# Reworking a nanobody's loops against the ribonuclease VapC

Target, bacterial ribonuclease VapC: MSFVLDTDHCVAVLRGRLDVNRFVEPGAMLYITAITVSELIYGAHKSDRPEVHMAAIDELLAAVVVLPFDTSAARQTGQLKDGLRRAGLLPGEADLQIAGIVLSYGHTLVTHNRRHFERVPGLELVDWL
Starting nanobody: QVQLVESGGGSVQPGGSLRLSCVVSGYTYFVLFRGWFRQVPGKGLEWVSGITRYTGNTYYADSVKGRFTISQDNAKNTVYLQMNSLKPEDTAMYYCAATNPANIGSGDYAYWGKGTQVTVSS

Folding the sequences together gives this model.
Amino acid sequence: MSFVLDTDHCVAVLRGRLDVNRFVEPGAMLYITAITVSELIYGAHKSDRPEVHMAAIDELLAAVVVLPFDTSAARQTGQLKDGLRRAGLLPGEADLQIAGIVLSYGHTLVTHNRRHFERVPGLELVDWL
Amino acid sequence: QVQLVESGGGSVQPGGSLRLSCVVSGYTYFVLFRGWFRQVPGKGLEWVSGITRYTGNTYYADSVKGRFTISQDNAKNTVYLQMNSLKPEDTAMYYCAATNPANIGSGDYAYWGKGTQVTVSS
Repeated sequence: MSFVLDTDHCVAVLRGRLDVNRFVEPGAMLYITAITVSELIYGAHKSDRPEVHMAAIDELLAAVVVLPFDTSAARQTGQLKDGLRRAGLLPGEADLQIAGIVLSYGHTLVTHNRRHFERVPGLELVDWL
Repeated sequence: QVQLVESGGGSVQPGGSLRLSCVVSGYTYFVLFRGWFRQVPGKGLEWVSGITRYTGNTYYADSVKGRFTISQDNAKNTVYLQMNSLKPEDTAMYYCAATNPANIGSGDYAYWGKGTQVTVSS
């Protein structure tokens, strides 16, 4: 089973509040999305100590596989957006793009924001926080 | 689970040198930062030095800058602390620690070794 960490889980890892080894087997691949990378970088630049936070983010990026927002993810995102809009359940653009990436790879999304993603058809969710 | 085993402690005269080793084993996902703490008799736990696993950046407490050097050999899953120009106030139990923290000087480490004693005396 392959897991994609949402931004909230990445922050928890960086702050030492989450030990992912409690949830994964040896040799398991851990993923994050390029959307999450953007959010982490933004948070670091807003902080009072950007250089410290950037160094920690660089370590995280070296330890995981970053999934791109490619054409396959974009097709998933577009289809998902129309369906959720028609249902009156449209989330924010970042969440929609994260969902599109995760669906295109068929992975499980790890998030504490179940309310944001539970409405997404076919998206497997777990919460490690 | 992650295990850390320190070695290299001992007794040395002031001005001497010792090299500590810490072998890291077990599951190591997001063990991004490794370092050393010490427990000086009569004082609390003090952070000494740290190193980032993948990028190799090094960090030191002011009390040891210029005298101690942290390094690593990732092929052997080992972190080293070269301690030169040792002083009696460096006498302590030295602990290897590992974590996923954003803050290098934090005492919030998830994994700890059992420690190795360093004694600096005449």

VapC is the toxin half of a bacterial toxin–antitoxin pair and works by cutting RNA. Both chains are numbered straight through from the first residue shown, so the nanobody numbers don't follow an antibody scheme.

The site on the target is mostly nonpolar. Helices supply V13, L14, V20, A55, L60, A62 and A63, along with the polar N21 and the acids D58 and E59. A strand adds L30, and loops add G16, L18, D19, V24, E25, P26, G27, A28, M29 and V64. A binder here meets small greasy side chains, exposed loop backbone and several negative charges.

Everything below is computed, not measured: a structure prediction model scores each interface, and that score, rather than a lab assay, sets each verdict. The model can't place the starting nanobody reliably, so its contacts can't be read. Each round is compared with the parent sequence, meaning the best design so far.

## Round 1: Y54→A and N100→G

Y54 sits in CDR2 and N100 in CDR3. Swapping them for alanine and glycine is predicted to impair binding, so the parent sequence stays as it is. Neither the old nor the new residues have a dependable position against the target, so contacts can't explain the drop. One plausible factor is size: both swaps trim side chains, leaving less surface to bury. The two changes come together, so neither can be blamed alone.

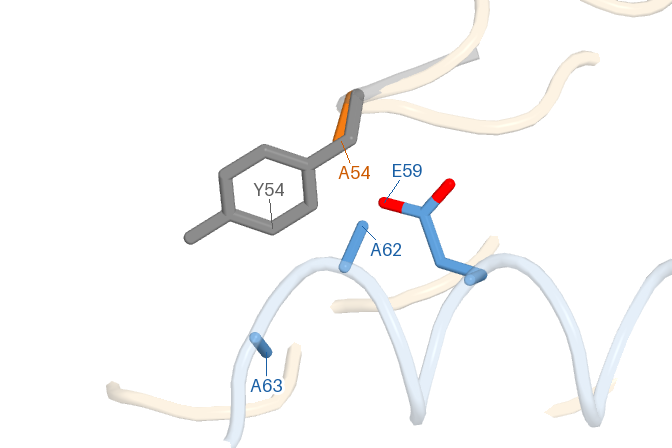
Close-up of Y54→A, with the old side chain in gray, the new one in orange and the target's E59, A62 and A63 in blue. The close-ups each come from a single predicted structure, whose polar contacts are dashed; the text goes by what most predictions agree on, which may be fewer bonds.

## Round 2: T52→K, R53→N, P101→F and Y111→M

This set covers two CDR2 positions (52 and 53) and two in CDR3 (101 and 111). Together the swaps are expected to reduce affinity, and none is kept. The model gives no reliable placement before or after, so the cause stays open. The set adds a positive charge at 52 and removes one at 53, while an aromatic ring appears at 101 and another goes at 111. With so much changing at once, the result can't be assigned to any one of them.

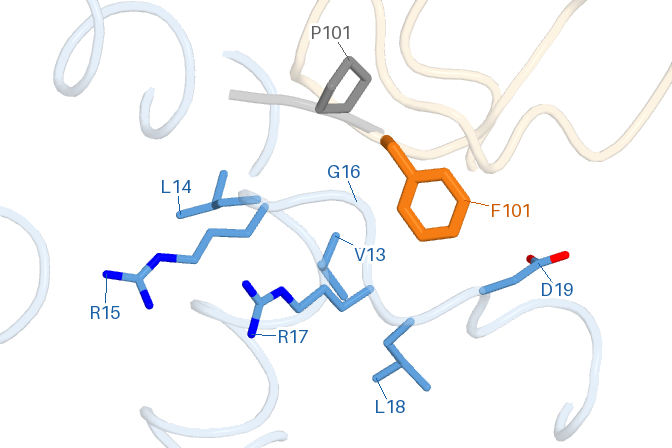
Close-up of P101→F beside the target's V13, L14, R15, G16, R17, L18 and D19.

## Round 3: Y27→R, F30→L, L32→S and Y54→R

Three swaps fall in CDR1 and one in CDR2. The combination is predicted to bind more weakly than the parent sequence, which carries on unchanged. Again there are no trustworthy contacts to compare. The likeliest general reason is lost greasy surface: three aromatic rings go, and L32 becomes a small polar serine, facing a largely nonpolar site. That is an inference about the group, not about any single position.

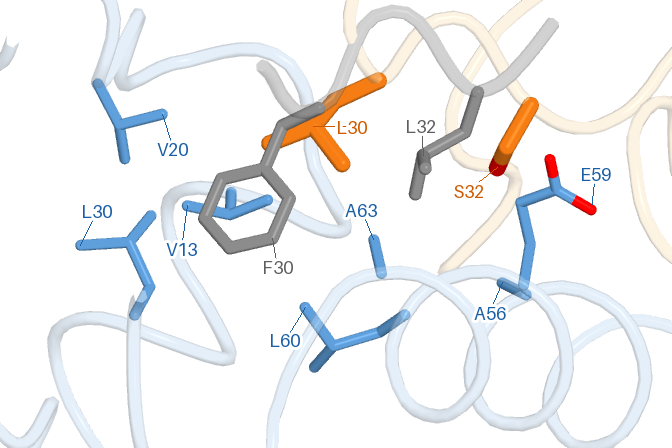
Close-up of F30→L and L32→S near the target's V13, V20, L30, A56, E59, L60 and A63.

## Round 4: T52→N

Here a single CDR2 residue changes, threonine to asparagine, and the swap is predicted to impair binding. The parent sequence keeps T52. Because nothing else moves, the drop belongs to this position, but neither version has a pose good enough to show why. Asparagine is the more polar of the two and lacks threonine's methyl group, which may matter, though no contact confirms it.

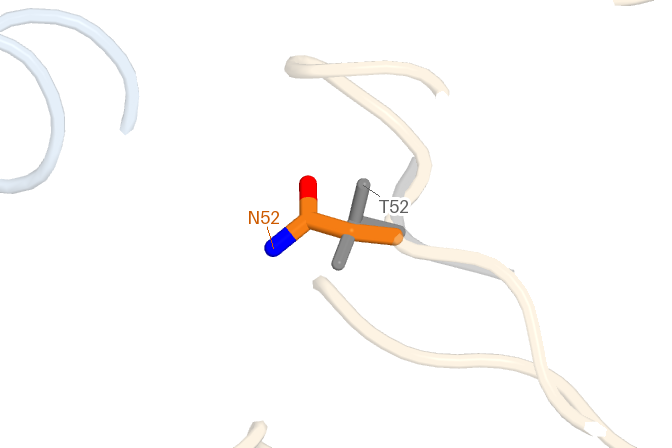
Close-up of T52→N, with the old binder laid onto the new pose and no target residue close enough to be drawn.

## Round 5: L32→F

Leucine 32, in CDR1, becomes phenylalanine. This swap is expected to enhance affinity, and F32 joins the parent sequence. The new ring rests against the target's V13, E59 and L60. The old leucine has no reliable placement, so a direct before-and-after isn't possible. Still, a broad, nonpolar aromatic ring is a sensible match for V13 and L60, and as the only change it earns the credit.

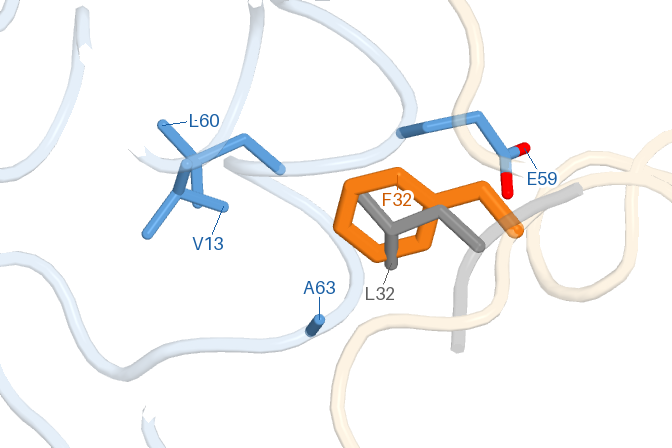
Close-up of L32→F with the target's V13, E59, L60 and A63.

## Round 6: Y29→I and F32→H

Both swaps are in CDR1, and together they are predicted to weaken binding severely. The parent sequence keeps Y29 and F32. In it, Y29 lies against the target's V20 and L30, its backbone hydrogen-bonds to N21, and its side chain hydrogen-bonds to the backbone of A28 and L30. F32 covers V13, E59 and L60. The variant has no dependable pose. Isoleucine can't make tyrosine's side-chain hydrogen bonds, and histidine is more polar than phenylalanine; either could contribute, and the pair doesn't separate them.

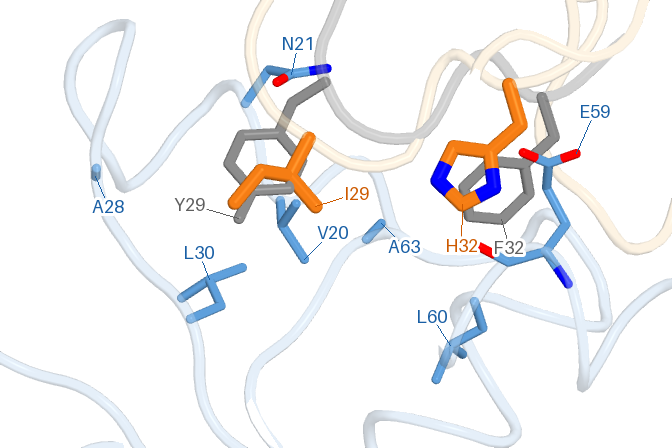
Close-up of Y29→I and F32→H around the target's V20, N21, A28, L30, E59, L60 and A63.

## Round 7: Y54→W

Tyrosine 54 in CDR2 becomes tryptophan, and the variant is predicted to bind more weakly, so Y54 stays. The listed contacts don't explain it. Both residues sit against the target's E59, A62 and A63, and both hydrogen-bond to E59 through their backbone. Tryptophan is larger, so a less comfortable fit is possible, but that is a guess from size alone.

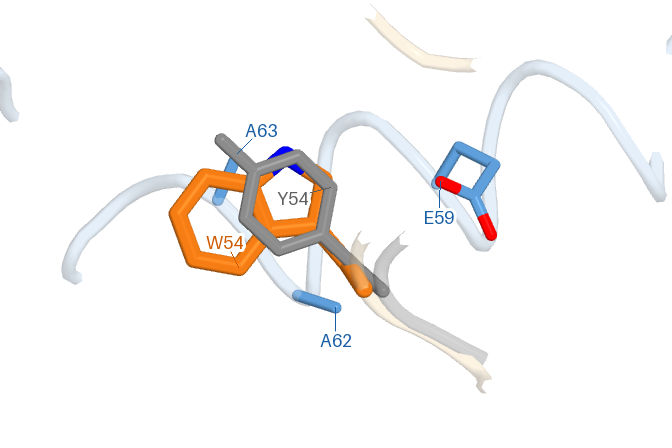
Close-up of Y54→W beside the target's E59, A62 and A63.

## Round 8: G105→L

Glycine 105, in CDR3, becomes leucine. The swap is predicted to leave binding about where it was, and the parent sequence keeps the glycine. G105 has no lasting contact with the target, while L105 only grazes V52. A greasy side chain probably gains little when it has so little to press against.

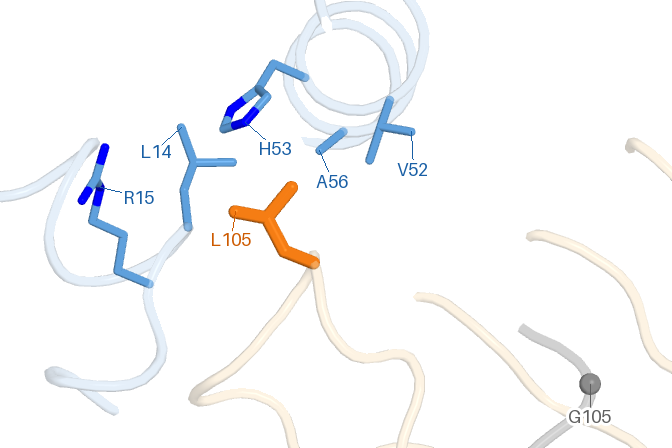
Close-up of G105→L, with the old binder laid onto the new pose and the target's L14, R15, V52, H53 and A56 drawn.

## Round 9: F32→V

With phenylalanine 32 changed to valine and nothing else altered, binding is predicted to suffer. F32 remains in the parent sequence, where it covers the target's V13, E59 and L60. The valine version can't be placed with confidence. Valine is nonpolar too, so greasiness alone doesn't seem to be enough; its smaller size and missing ring are the likely shortfall.

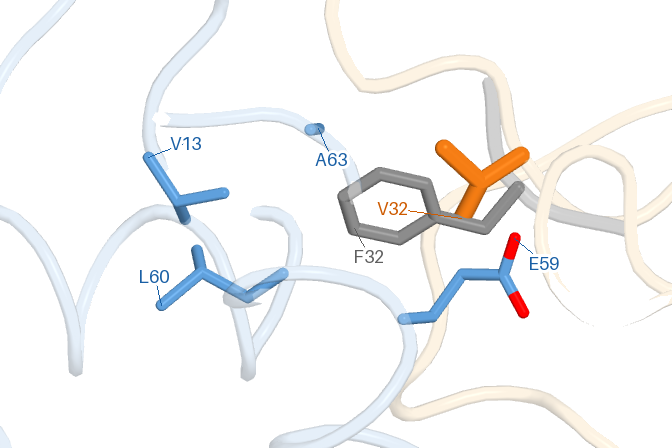
Close-up of F32→V with the target's V13, E59, L60 and A63.

## Round 10: F30→L and N100→T

One swap is in CDR1, the other in CDR3. The pair is predicted to improve binding, and both join the parent sequence. The contacts don't offer a simple reason. F30 reaches across the target's L5, V13, V20, L30, L60, A63 and V64, whereas the binder's new L30 keeps only V13 and V20. Nearby, Y29 gives up its contact with V20 and its hydrogen bond to the backbone of A28. T100 does settle against G16, where N100 only brushes L14, R15 and G16. That small gain may help, but the credit can't be divided.

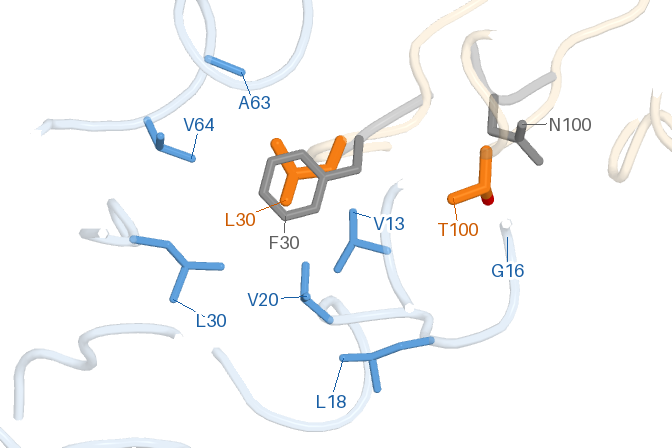
Close-up of F30→L and N100→T near the target's V13, G16, L18, V20, L30, A63 and V64.

## Round 11: Y54→W and D108→Q

Tryptophan at CDR2 position 54 now comes with glutamine at CDR3 position 108. The combination is expected to reduce affinity sharply, and neither swap is kept. Y54 sits against the target's E59, A62 and A63 and hydrogen-bonds to E59 through its backbone, while D108 has no lasting contact. The variant has no reliable pose, so the size of the fall isn't explained. Tryptophan's extra bulk remains a possible problem, but D108→Q can't be cleared from this pair.

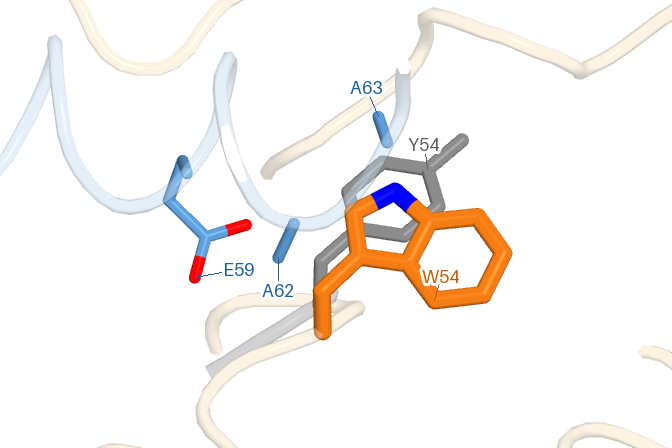
Close-up of Y54→W with the target's E59, A62 and A63.

## Round 12: F32→Y and P101→S

This pair joins a CDR1 swap to a CDR3 swap, and it is predicted to impair binding badly. The parent sequence keeps F32, which covers the target's V13, E59 and L60, and P101, which rests on R15 and G16. The variant can't be placed dependably. Tyrosine keeps the ring but adds a polar hydroxyl, which may suit the nonpolar V13 and L60 less well. Losing the proline could matter just as much.

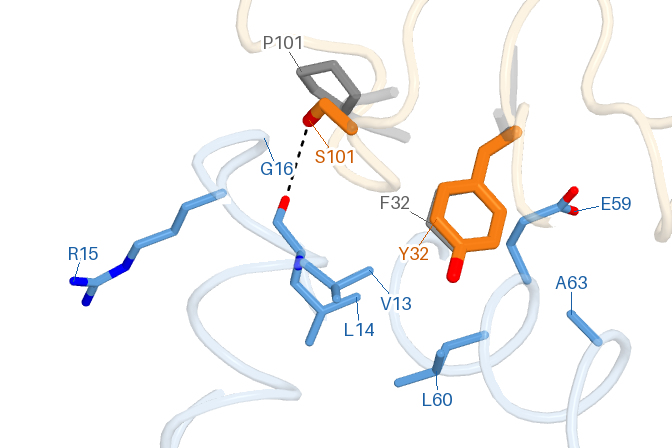
Close-up of F32→Y and P101→S around the target's V13, L14, R15, G16, E59, L60 and A63.

## Round 13: Y29→R, L30→Y, V31→I and D108→Q

Three neighbors in CDR1 change along with one CDR3 residue. The set is predicted to bind more tightly, and all four swaps enter the parent sequence. The binder's L30 touches only the target's V13 and V20. Y30 lies against V20, L30 and A63, its backbone hydrogen-bonds to N21, and its side chain hydrogen-bonds to the backbone of A28 and L30. R29 sits against M29 and A63, with a side-chain hydrogen bond to the backbone of A63.

Elsewhere, Y27 gains G27 and a side-chain hydrogen bond to the backbone of A28 but leaves N21, and F32 adds A63. In exchange, T52 loses its hydrogen bond to E59 and T55 its packing there. I31 merely skims N21, and Q108 has no lasting contact. Tyrosine's mix of ring and polar group plausibly suits position 30, but the four swaps aren't tested apart.

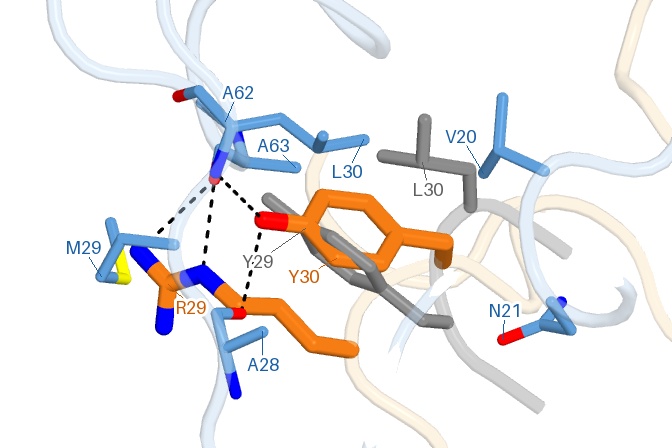
Close-up of L30→Y and Y29→R with the target's V20, N21, A28, M29, L30, A62 and A63.

## Round 14: Y27→T, R29→K, Y30→T and Y54→F

Three CDR1 swaps and one in CDR2 are together predicted to weaken binding drastically, so none is adopted. In the parent sequence, Y27 covers the target's P26, G27 and A28 and hydrogen-bonds to the backbone of A28 through its side chain. R29, Y30 and Y54 hold the contacts already described. The variant has no trustworthy pose. Two threonines in place of tyrosines remove a lot of aromatic surface, a likely contributor, while the shares of R29→K and Y54→F stay unknown.

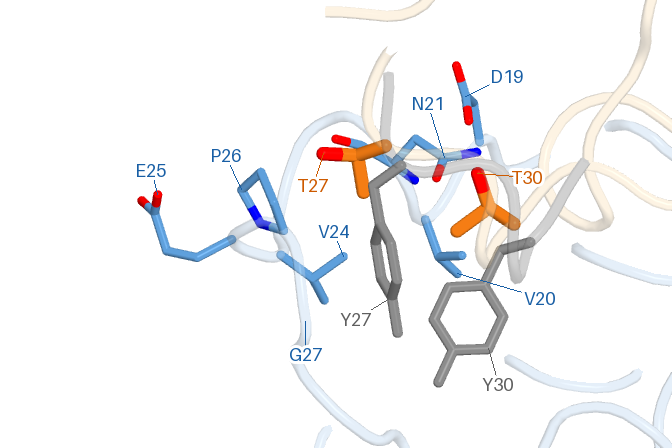
Close-up of Y30→T and Y27→T, with the variant laid onto the earlier design's pose and the target's D19, V20, N21, V24, E25, P26 and G27 drawn.

## Round 15: Y30→F, T100→N, A102→L and N103→S

One CDR1 swap joins three in CDR3, and the set is expected to reduce affinity. The parent sequence is unchanged. F30 still lies against the target's V20, L30 and A63, but the hydrogen bonds to N21, A28 and L30 are gone. N100 rests on G16. L102 adds packing on L14, R15 and A56 plus a backbone hydrogen bond with L14, while S103, like N103, has no lasting contact. Y111 loses its place against D19. Extra greasy contact evidently doesn't make up the difference; the missing tyrosine hydroxyl may be part of the reason.

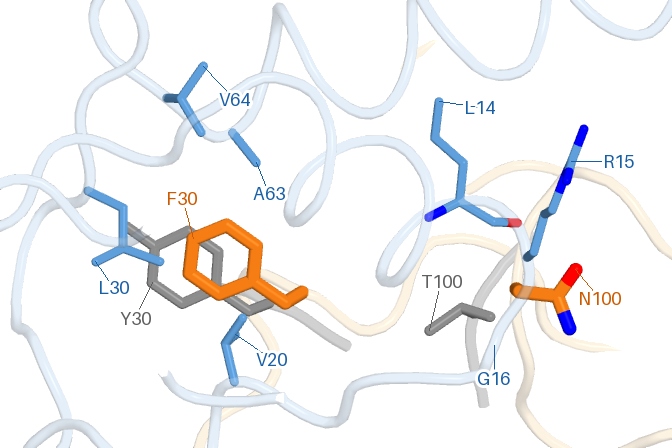
Close-up of Y30→F and T100→N near the target's L14, R15, G16, V20, L30, A63 and V64.

## Round 16: Y30→S, F32→M, Y54→W and T55→A

Two swaps in CDR1 and two in CDR2 are together predicted to cost a great deal of binding, and the parent sequence keeps all four original residues. There, T55 sits against the target's D58 and hydrogen-bonds to E59 through both backbone and side chain, and alanine can't supply the side-chain bond. Serine and methionine also remove two aromatic rings. Any of these losses could matter, but the variant has no dependable pose to sort them out.

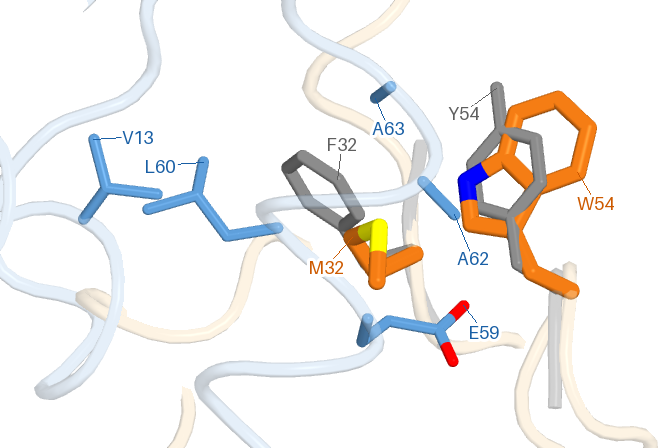
Close-up of Y54→W and F32→M, with the variant laid onto the earlier design's pose and the target's V13, E59, L60, A62 and A63 drawn.

## The design that comes out ahead

The best design is the one formed in round 13. It combines L32→F, N100→T, Y29→R, F30→Y (by way of leucine), V31→I and D108→Q, and is predicted to bind far more tightly than the start. Confidence in its modelled interface is only moderate.

Final nanobody: QVQLVESGGGSVQPGGSLRLSCVVSGYTRYIFFRGWFRQVPGKGLEWVSGITRYTGNTYYADSVKGRFTISQDNAKNTVYLQMNSLKPEDTAMYYCAATTPANIGSGQYAYWGKGTQVTVSS

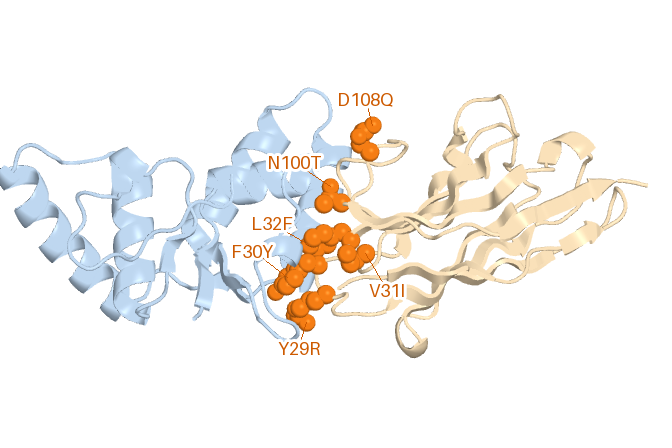
The whole final complex, with the target in pale blue, the binder in pale orange and the side chains that differ from the start as orange spheres.

## What this target wants from a binder

The predictions favor a CDR1 that does most of the work, with CDR2 in support. The clearest lesson is position 32: phenylalanine, broad and nonpolar, against the target's V13, L60 and A63. Leucine and valine are each predicted to be weaker in single swaps. Serine, histidine, tyrosine and methionine also appear only in losing sets, though always with other changes.

At position 30, tyrosine looks best, covering V20, L30 and A63 while bonding to nearby backbone. Tyrosine at 27 and arginine at 29 complete the loop beside P26 to M29 and A63. The evidence for all three comes from combined swaps, so it is suggestive rather than settled.

In CDR2, keep Y54 against E59, A62 and A63. Tryptophan is predicted to be weaker even on its own, and alanine, arginine and phenylalanine fare no better in company. Keep T52 as well, since asparagine alone is predicted to hurt. T55 is worth holding for its bonds to E59, and R53 for its backbone bond there, with less certainty.

CDR3 plays a smaller part. Y111 meets D19, threonine at 100 travels with a predicted gain, and P101 is safer left alone. Position 105 seems indifferent to leucine. Above all, the predictions warn against shrinking the CDR1 aromatics or making position 32 polar, and against assuming that added greasy contact in CDR3 will compensate.